We start with an antibody Fv whose loops sit against a largely helical patch of bacterial leucyl-tRNA synthetase, represented here by what may be a single domain.

Here is the target: MNQEIREYIESQTIDFKEILLRLAQIIDENLPEAESKIWHRHPVWFLEGNPTVGFSIQKPGVRLMFWSGADFGEKALNVLGKKFKDASIFYQHVSEIDQEDLARWLEKSRSIQWDYKNIVKRKGELVRLR

And here is the starting design: VH: QVQLQESGPGLVKPSETLSLTCTVSGFIPEKAFYHWVRQAPGKGLEWLGVIFNDGNTFYNTPFTSRLTISVDTSKNQFSLKLSSVTAADTAVYYCARIEVDEGVHWGQGTLVTVSS VL: EIVLTQSPDFQSVTPKEKVTITCRASQSVGSSLHWYQQKPDQSPKLLIKHADELVSGIPSRFSGSGSGTDFTLTINSLEAEDAATYYCQQRHGNPRTFGQGTKLEIK

Backbone model:
Amino acid sequence: MNQEIREYIESQTIDFKEILLRLAQIIDENLPEAESKIWHRHPVWFLEGNPTVGFSIQKPGVRLMFWSGADFGEKALNVLGKKFKDASIFYQHVSEIDQEDLARWLEKSRSIQWDYKNIVKRKGELVRLR
Amino acid sequence: QVQLQESGPGLVKPSETLSLTCTVSGFIPEKAFYHWVRQAPGKGLEWLGVIFNDGNTFYNTPFTSRLTISVDTSKNQFSLKLSSVTAADTAVYYCARIEVDEGVHWGQGTLVTVSS
Amino acid sequence: EIVLTQSPDFQSVTPKEKVTITCRASQSVGSSLHWYQQKPDQSPKLLIKHADELVSGIPSRFSGSGSGTDFTLTINSLEAEDAATYYCQQRHGNPRTFGQGTKLEIK
């Protein structure tokens, strides 16, 4: 696990720490080729420089977000971005994490990508990469 | 095609350990989830647990103290051990493999009888 | 633990009729509800995934609907080979759980 992300997780309350640790472990295992860092104050994984999956703590709980998740055809990713192609799910307890769903979503994230890394260069226009 | 086959003793004495192996053959996609499910005679399906290729497991609550599921990826096998069995553990035991793309493969099931 | 309660437990039905089986979850499972068919002396067979997605190779007479706590499996024109026990399963939370089953008999 990236040390910067581990430190972020260890700084959280025990309830969130369990959820975040489990998510990070599953993401690392399923996207070993991804580069990860703290980006905009939250853990984020990147494929070829394109932001792909990340998580944050919000009032409803831990938000897991896929930057291109709106096109995965996955009903459980039910918190949709208004302007872009992101989709999220919230967790309140570690028992809610379905590792089979998460593995499937991570696999889809390799083949379904919108070009977030160039969005400023394109003046806010989001274009499909694959 | 992926095929699953359960193997192990069909008769186990009370208080002993029930031990089963599921052998996976055919074209085997790399990432999958390995489940055990059982069915007592004339009864419904009961989910026992799951294991991943990396050894992560989750067991159904009544079984957490008695159940061990393990995987040997070098042999394409995964195993079930259920300790301290009683007549209530008499059932058909199924192994199942669920692929990342949700392809599902079940074994044919094997009856295990717990009797003295 | 999420308890799934099916209704009815048993139904004797005539071929070509419409059959409806329900599954109620003790708490919301979103759309993470799946339907299996099991014929005598056979392993379970997945029919419907994610509440309403028909699995490839399953006849179109099978359909699923619902979300949250209330789900329905429908067989629109029953055939003799549909005599089986049907189970719902949730994957929303661990442990995963099955409903108690609904047995369909023909005539």
């Amino acid at each position: 696990m990236n040390q910067e992300i581990r430190e972020y997780i260890e700084s959280q309350t025990i309830d969130f720490k369990e959820i975040l640790l489990r998510l990070a472990q599953i993401i690392d295992e399923n996207l070993p080729e991804a580069e990860s860092k703290i980006w905009h104050r939250h853990p984020v994984w990147f494929l070829e420089g394109n932001p792909t999956v990340g998580f944050s703590i919000q009032k409803p709980g831990v938000r897991l977000m896929f930057w291109s998740g709106a096109d995965f055809g996955e009903k459980a990713l039910n918190v949709l971005g208004k302007k872009f192609k992101d989709a999220s799910i919230f967790y309140q307890h570690v028992s809610e994490i379905d590792q089979e769903d998460l593995a499937r979503w991570l696999e889809k994230s390799r083949s379904i990508q919108w070009d977030y890394k160039n969005i400023v260069k394109r003046k806010g226009e989001l274009v499909r990469l694959r | 095609q992926v095929q699953l086959q359960e193997s192990g003793p069909g008769l186990v004495k009370p208080s002993e350990t029930l031990s089963l192996t599921c052998t996976v053959s055919g074209f085997i996609p790399e990432k999958a989830f390995y489940h055990w499910v059982r069915q007592a005679p004339g009864k419904g399906l009961e989910w026992l647990g799951v294991i991943f290729n990396d050894g992560n497991t989750f067991y159904n609550t009544p079984f957490t103290s008695r159940l061990t599921i393990s995987v040997d990826t070098s042999k394409n096998q995964f195993s079930l051990k259920l300790s301290s069995v009683t007549a209530a553990d008499t059932a058909v035991y199924y192994c199942a493999r669920i692929e990342v793309d949700e392809g599902v493969h079940w074994g044919q099931g094997t009856l295990v009888t717990v009797s003295s | 633990e999420i308890v799934l309660t099916q209704s009815p437990d048993f139904q004797s039905v005539t071929p070509k009729e419409k059959v409806t089986i329900t599954c109620r979850a003790s708490q919301s499972v979103g759309s993470s509800l799946h339907w299996y068919q099991q014929k005598p002396d056979q392993s379970p067979k997945l029919l419907i995934k994610h509440a309403d997605e028909l699995v490839s190779g399953i006849p179109s007479r099978f359909s699923g609907s619902g979300s949250g706590t209330d789900f329905t499996l429908t067989i629109n024109s029953l055939e003799a080979e549909d005599a089986a026990t049907y189970y719902c399963q949730q994957r929303h939370g661990n442990p995963r759980t099955f409903g108690q089953g609904t047995k369909l008999e023909i005539k």

Every structure and every verdict on binding comes from calculation, with no experiment behind it. HC and LC mark the antibody's heavy and light chains, each numbered sequentially.

On the heavy side, HC Phe33, His35 and Phe52 gather around target Gln99, Glu100 and Ala103, while HC Val100 and Glu102 meet target Arg104. On the light side, LC Arg96 pairs with target Asp98 and Glu100, and LC Asp52 with target Lys75. Each round modifies the best design so far, which we call the incumbent.

## Round 1

We change HC tyrosine 34 to arginine and HC asparagine 56 to threonine. The tyrosine has no lasting target contact, and the asparagine grazes target Gln99.

Predicted affinity hardly moves, so we keep the starting design. HC Arg34 finds no partner, while HC Thr56 hydrogen-bonds to target Arg22. Light-chain contacts with target Lys75 and Ser95 are lost, perhaps offsetting that gain.

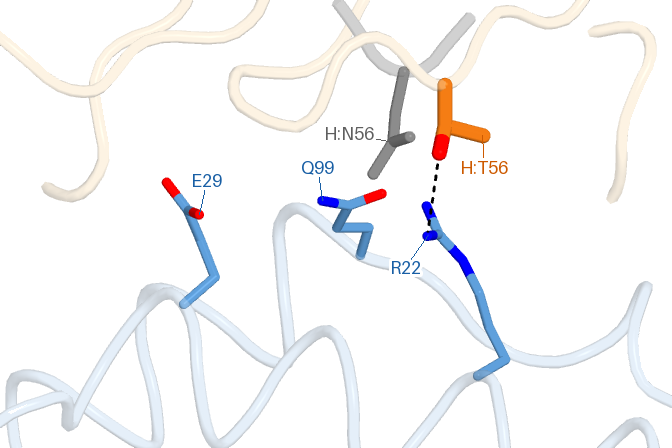
HC asparagine 56 (gray) to threonine (orange), with target Arg22, Glu29 and Gln99 in blue. Only one of the repeated predictions is pictured each time, with dashes for its possible hydrogen bonds; some don't hold up in repeat predictions, and the text doesn't count them.

## Round 2

Next is LC arginine 91 to lysine, in CDR-L3. The arginine only brushes target Asp98 and Glu100.

Predicted affinity rises sharply, and this becomes the incumbent. LC Lys91 forms a salt bridge with target Glu100, and a like-charge encounter between HC Asp54 and target Glu29 disappears. Arginine and lysine are both positive, so the likely difference is fit: lysine's compact tip may settle more easily among these acids.

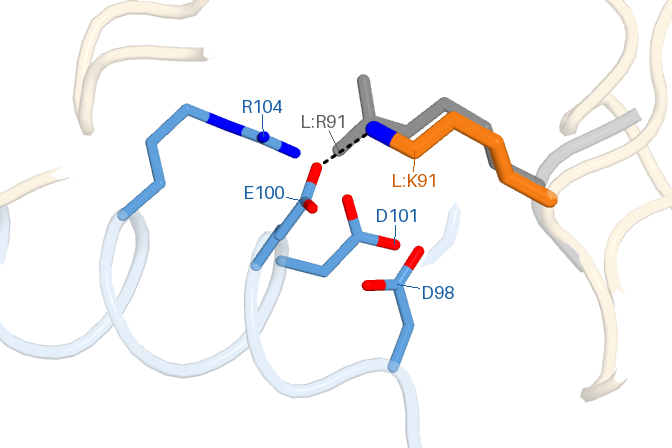
LC arginine 91 to lysine, with target Asp98, Glu100, Asp101 and Arg104.

## Round 3

Now take HC asparagine 56 to serine. In the incumbent, the asparagine rests against target Arg22 and hydrogen-bonds to target Gln99.

The calculation has no real preference, and the asparagine stays. Serine only skims both residues, while HC Lys31 gains a hydrogen bond to target Asn30. The asparagine's contacts appear dispensable.

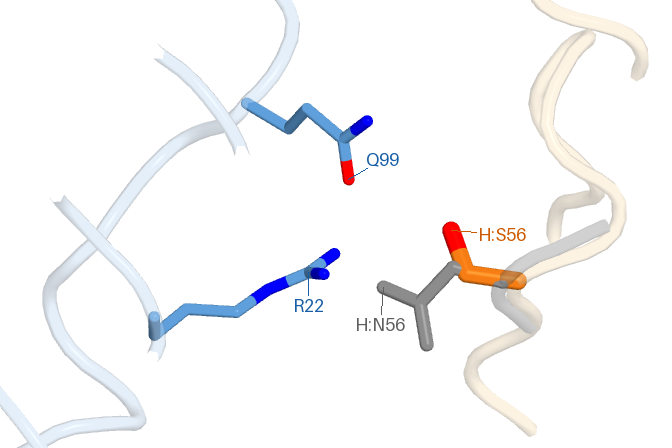
HC asparagine 56 to serine, beside target Arg22 and Gln99.

## Round 4

We pair HC aspartate 54 to glutamate with LC serine 31 to threonine. The old residues lie against target Glu29 and Lys75, respectively.

The variant scores about level with the incumbent, and neither substitution is kept. Both contacts persist. HC Glu54 adds a hydrogen bond to target Gln99 but brings its charge near target Glu29, effects that may cancel.

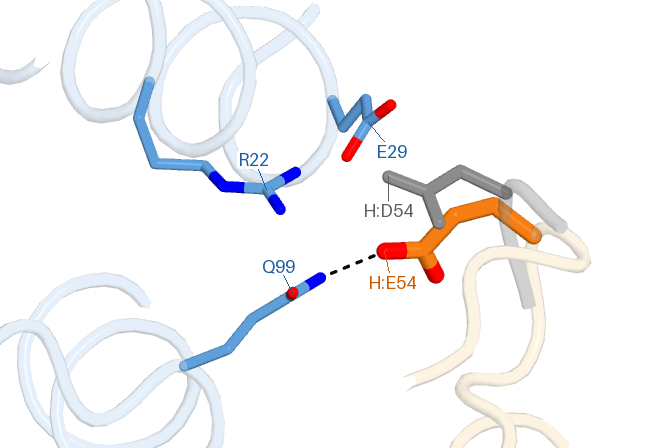
HC aspartate 54 to glutamate, with target Arg22, Glu29 and Gln99.

## Round 5

Consider HC phenylalanine 33 to asparagine, in CDR-H1. The ring lies across target Glu100 and Ala103.

The modelled interface deteriorates badly, so phenylalanine remains. Asparagine still touches target Glu100 and even hydrogen-bonds to it, but loses target Ala103. LC Lys91 also comes near target Asp101 and Arg104. A small polar group probably cannot replace the ring's broad surface.

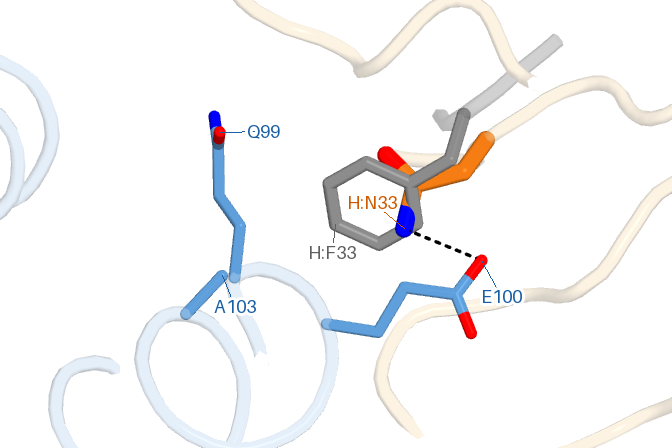
HC phenylalanine 33 to asparagine, with target Gln99, Glu100 and Ala103.

## Round 6

Here we change HC glutamate 30 to threonine and LC asparagine 94 to aspartate. The glutamate has no regular partner on the target; the asparagine hydrogen-bonds to target Ser95, backbone to backbone.

Predicted affinity is essentially unchanged, and the incumbent holds. HC Thr30 is likewise unengaged, and LC Asp94 keeps the bond, presumably because a main-chain contact asks little of the side chain.

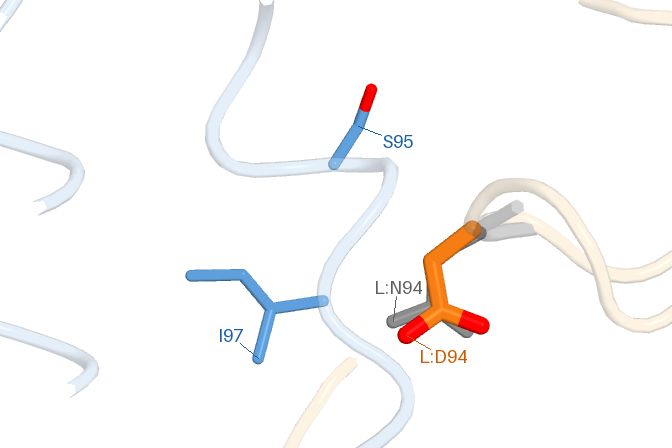
LC asparagine 94 to aspartate, near target Ser95 and Ile97.

## Round 7

HC aspartate 54 to glutamate returns, now with LC glycine 30 to arginine. The aspartate leans on target Glu29, and the glycine makes no consistent contact.

The calculation favors this pair, and both carry forward. LC Arg30 forms a salt bridge with target Glu96 and hydrogen-bonds to the backbone of target Phe90. HC Glu54 sits near the like charge of target Glu29, while HC Lys31 escapes that of target Arg110. Given round 4, the arginine's reach is the likelier explanation, though it is not tested alone.

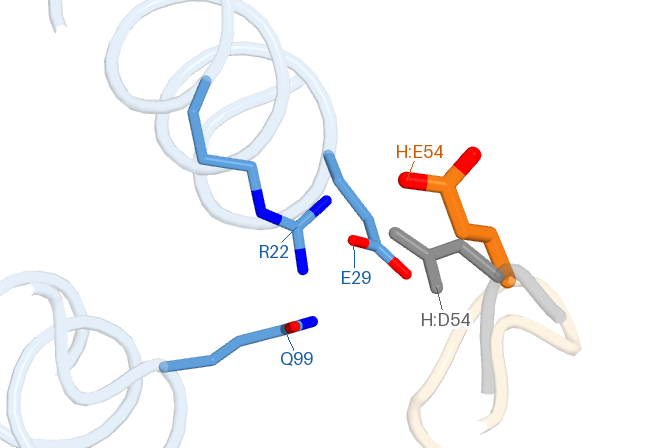
HC aspartate 54 to glutamate, among target Arg22, Glu29 and Gln99.

## Round 8

Next door, we try LC serine 31 to arginine. The serine now has only a glancing contact with target Lys75.

The calculation gives a near tie, and serine stays. The arginine lies against target Lys75, positive beside positive, and LC His50 and Glu53 lose their bonds to that lysine. A new hydrogen bond from HC Glu54 to target Gln99 may compensate.

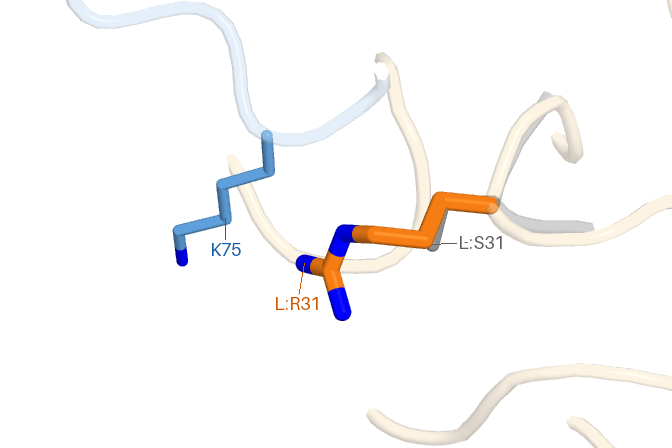
LC serine 31 to arginine, beside target Lys75.

## Round 9

We combine HC phenylalanine 33 to threonine with HC asparagine 53 to aspartate. The ring covers target Glu100 and Ala103; the asparagine has no stable contact.

This variant scores far below the incumbent and is dropped. The calculation cannot place it reliably, so we have no new contacts to read. Losing the ring is a plausible cause, as in round 5, but the added acid could contribute.

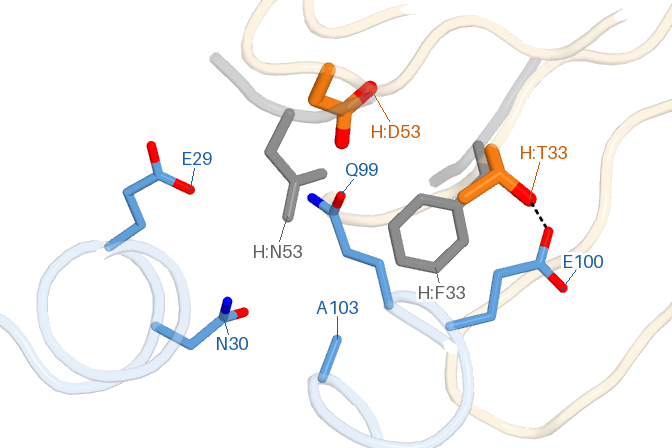
HC phenylalanine 33 to threonine and asparagine 53 to aspartate, with target Glu29, Asn30, Gln99, Glu100 and Ala103.

## Round 10

Now come HC asparagine 53 to glycine and HC glutamate 102 to aspartate. The asparagine is unengaged, while the glutamate, in CDR-H3, forms a salt bridge with target Arg104 close to target Asp101.

Predicted affinity falls, and we keep neither. Yet HC Asp102 retains the bridge, and HC Gly53 just reaches target Glu29, so these contacts do not readily explain the result. A shorter acid, a looser loop or the return of HC Lys31 toward target Arg110 might be responsible.

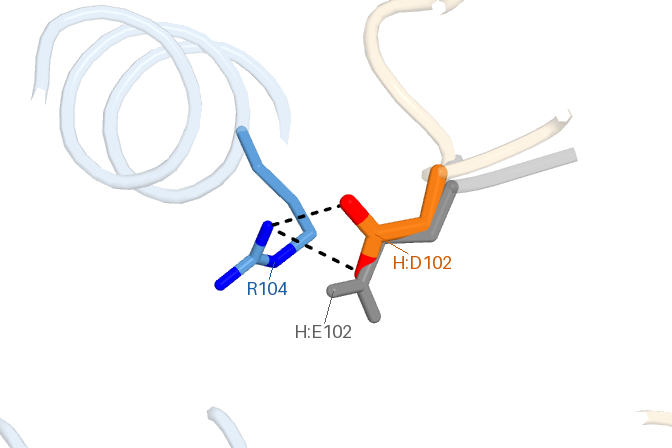
HC glutamate 102 to aspartate, with target Arg104.

## Round 11

We change HC valine 50 to tryptophan and LC histidine 50 to asparagine. The valine grazes target Glu100, and the histidine has a backbone hydrogen bond with target Lys75.

The pair is strongly disfavored by the calculation and set aside. LC Asn50 preserves the bond. HC Trp50 presses against target Gln99, while HC Phe52 moves from there to target Glu29. That suggests crowding, although we cannot separate the substitutions.

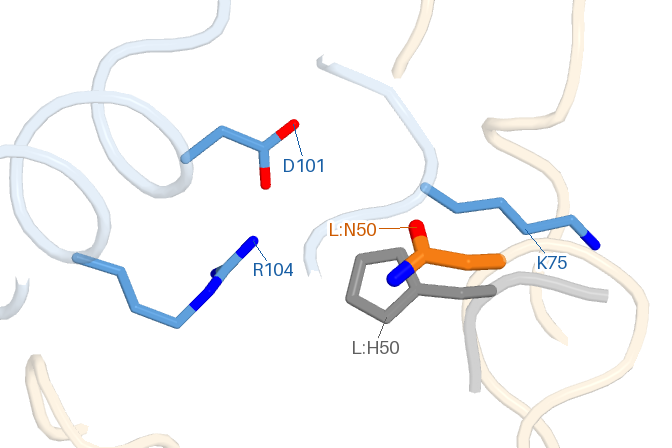
LC histidine 50 to asparagine, with target Lys75, Asp101 and Arg104.

## Round 12

What about HC glutamate 102 to lysine? The glutamate lies along target Arg104 and pairs with its charge, but also sits near target Asp101.

Predicted affinity falls steeply, and glutamate stays. Lysine makes no lasting contact. Most likely, reversing the charge turns attraction to target Arg104 into repulsion.

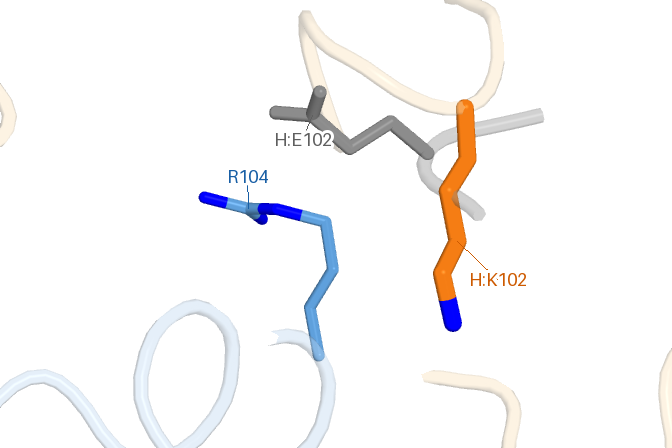
HC glutamate 102 to lysine, with target Arg104.

## Round 13

We turn to HC phenylalanine 52 to tyrosine. This CDR-H2 ring rests on target Gln99.

The modelled interface is about as good as before, leaving the incumbent in place. Tyrosine makes the same contact, and HC Glu54 gains a hydrogen bond to that glutamine. Either ring seems to serve.

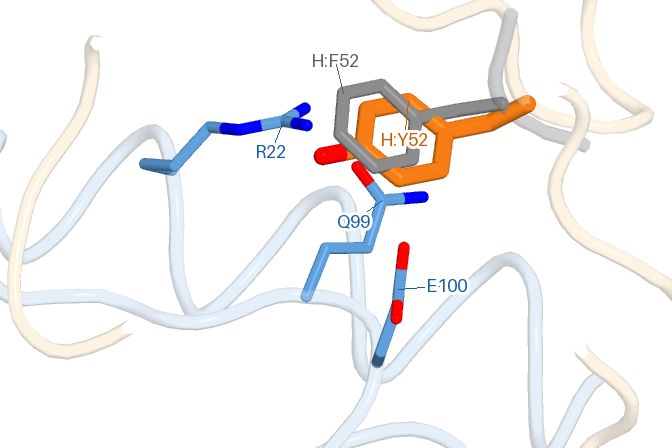
HC phenylalanine 52 to tyrosine, with target Arg22, Gln99 and Glu100.

## Round 14

Take LC lysine 91 to glutamate. The lysine holds a salt bridge to target Glu100.

The variant scores far below the incumbent, so lysine remains. No dependable arrangement of the complex emerges, but we can infer that an acid is repelled by target Asp98 and Glu100.

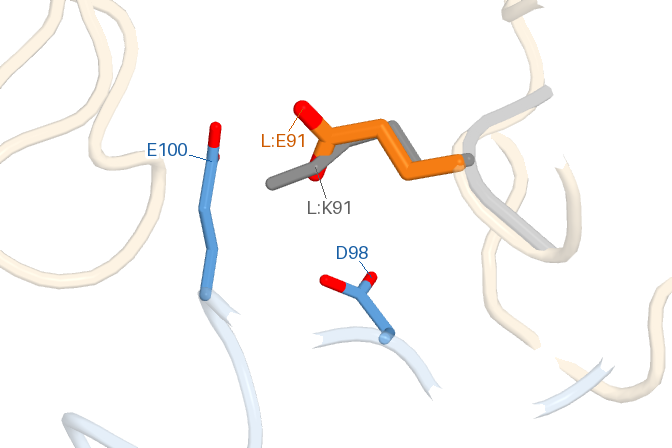
LC lysine 91 to glutamate, overlaid on the earlier design's pose, with target Asp98 and Glu100.

## Round 15

We revisit HC asparagine 56 to serine, together with LC proline 95 to isoleucine. The asparagine now just brushes target Arg22, and the proline has no persistent contact.

The modelled interface improves, and both are kept. HC Ser56 only skims target Arg22 and Gln99, and LC Ile95 remains unengaged. Elsewhere, HC Phe52 reaches target Glu100, HC Glu54 hydrogen-bonds to target Gln99, and LC Lys91 switches its bridge from target Glu100 to Asp98. Replacing proline may let CDR-L3 resettle, since serine alone makes little difference in round 3, albeit on an earlier incumbent.

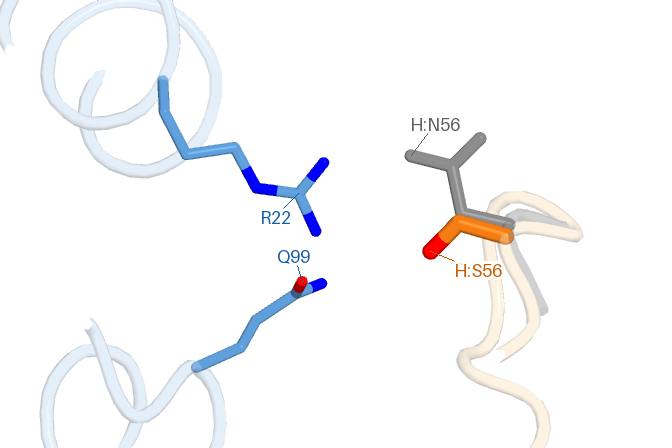
HC asparagine 56 to serine, with target Arg22 and Gln99.

## The resulting design

The round 15 design is the best overall and scores far above the start. It carries HC Glu54 and Ser56, with LC Arg30, Lys91 and Ile95.

Here is its sequence: VH: QVQLQESGPGLVKPSETLSLTCTVSGFIPEKAFYHWVRQAPGKGLEWLGVIFNEGSTFYNTPFTSRLTISVDTSKNQFSLKLSSVTAADTAVYYCARIEVDEGVHWGQGTLVTVSS VL: EIVLTQSPDFQSVTPKEKVTITCRASQSVRSSLHWYQQKPDQSPKLLIKHADELVSGIPSRFSGSGSGTDFTLTINSLEAEDAATYYCQQKHGNIRTFGQGTKLEIK

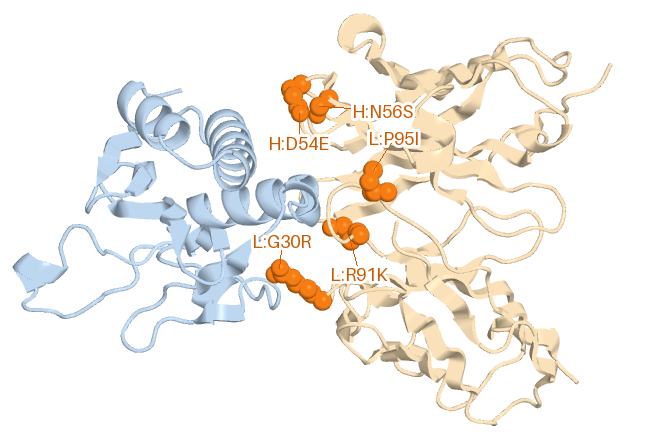
The whole complex, with the target pale blue, the antibody pale orange and side chains that differ from the start as orange spheres.

So what does this target want? The predictions favor positive light-chain residues facing its acids: lysine specifically at LC 91, which ends up bridging target Asp98 and Asp101, and probably arginine at LC 30 for target Glu96. On the heavy chain, they favor phenylalanine at 33 over target Glu100 and Ala103, and glutamate at 102 against target Arg104, while accepting either phenylalanine or tyrosine at 52. HC His35 and Val100 and LC Asp52 and Arg96 also hold the modelled interface, though we never vary them.

The calculation disfavors reversing the charge at LC 91 or HC 102, putting a small polar residue at HC 33 and, possibly, adding bulk at HC 50. An extra hydrogen bond does not reliably raise predicted affinity; well-placed opposite charges and preserved aromatic contact appear to count for more.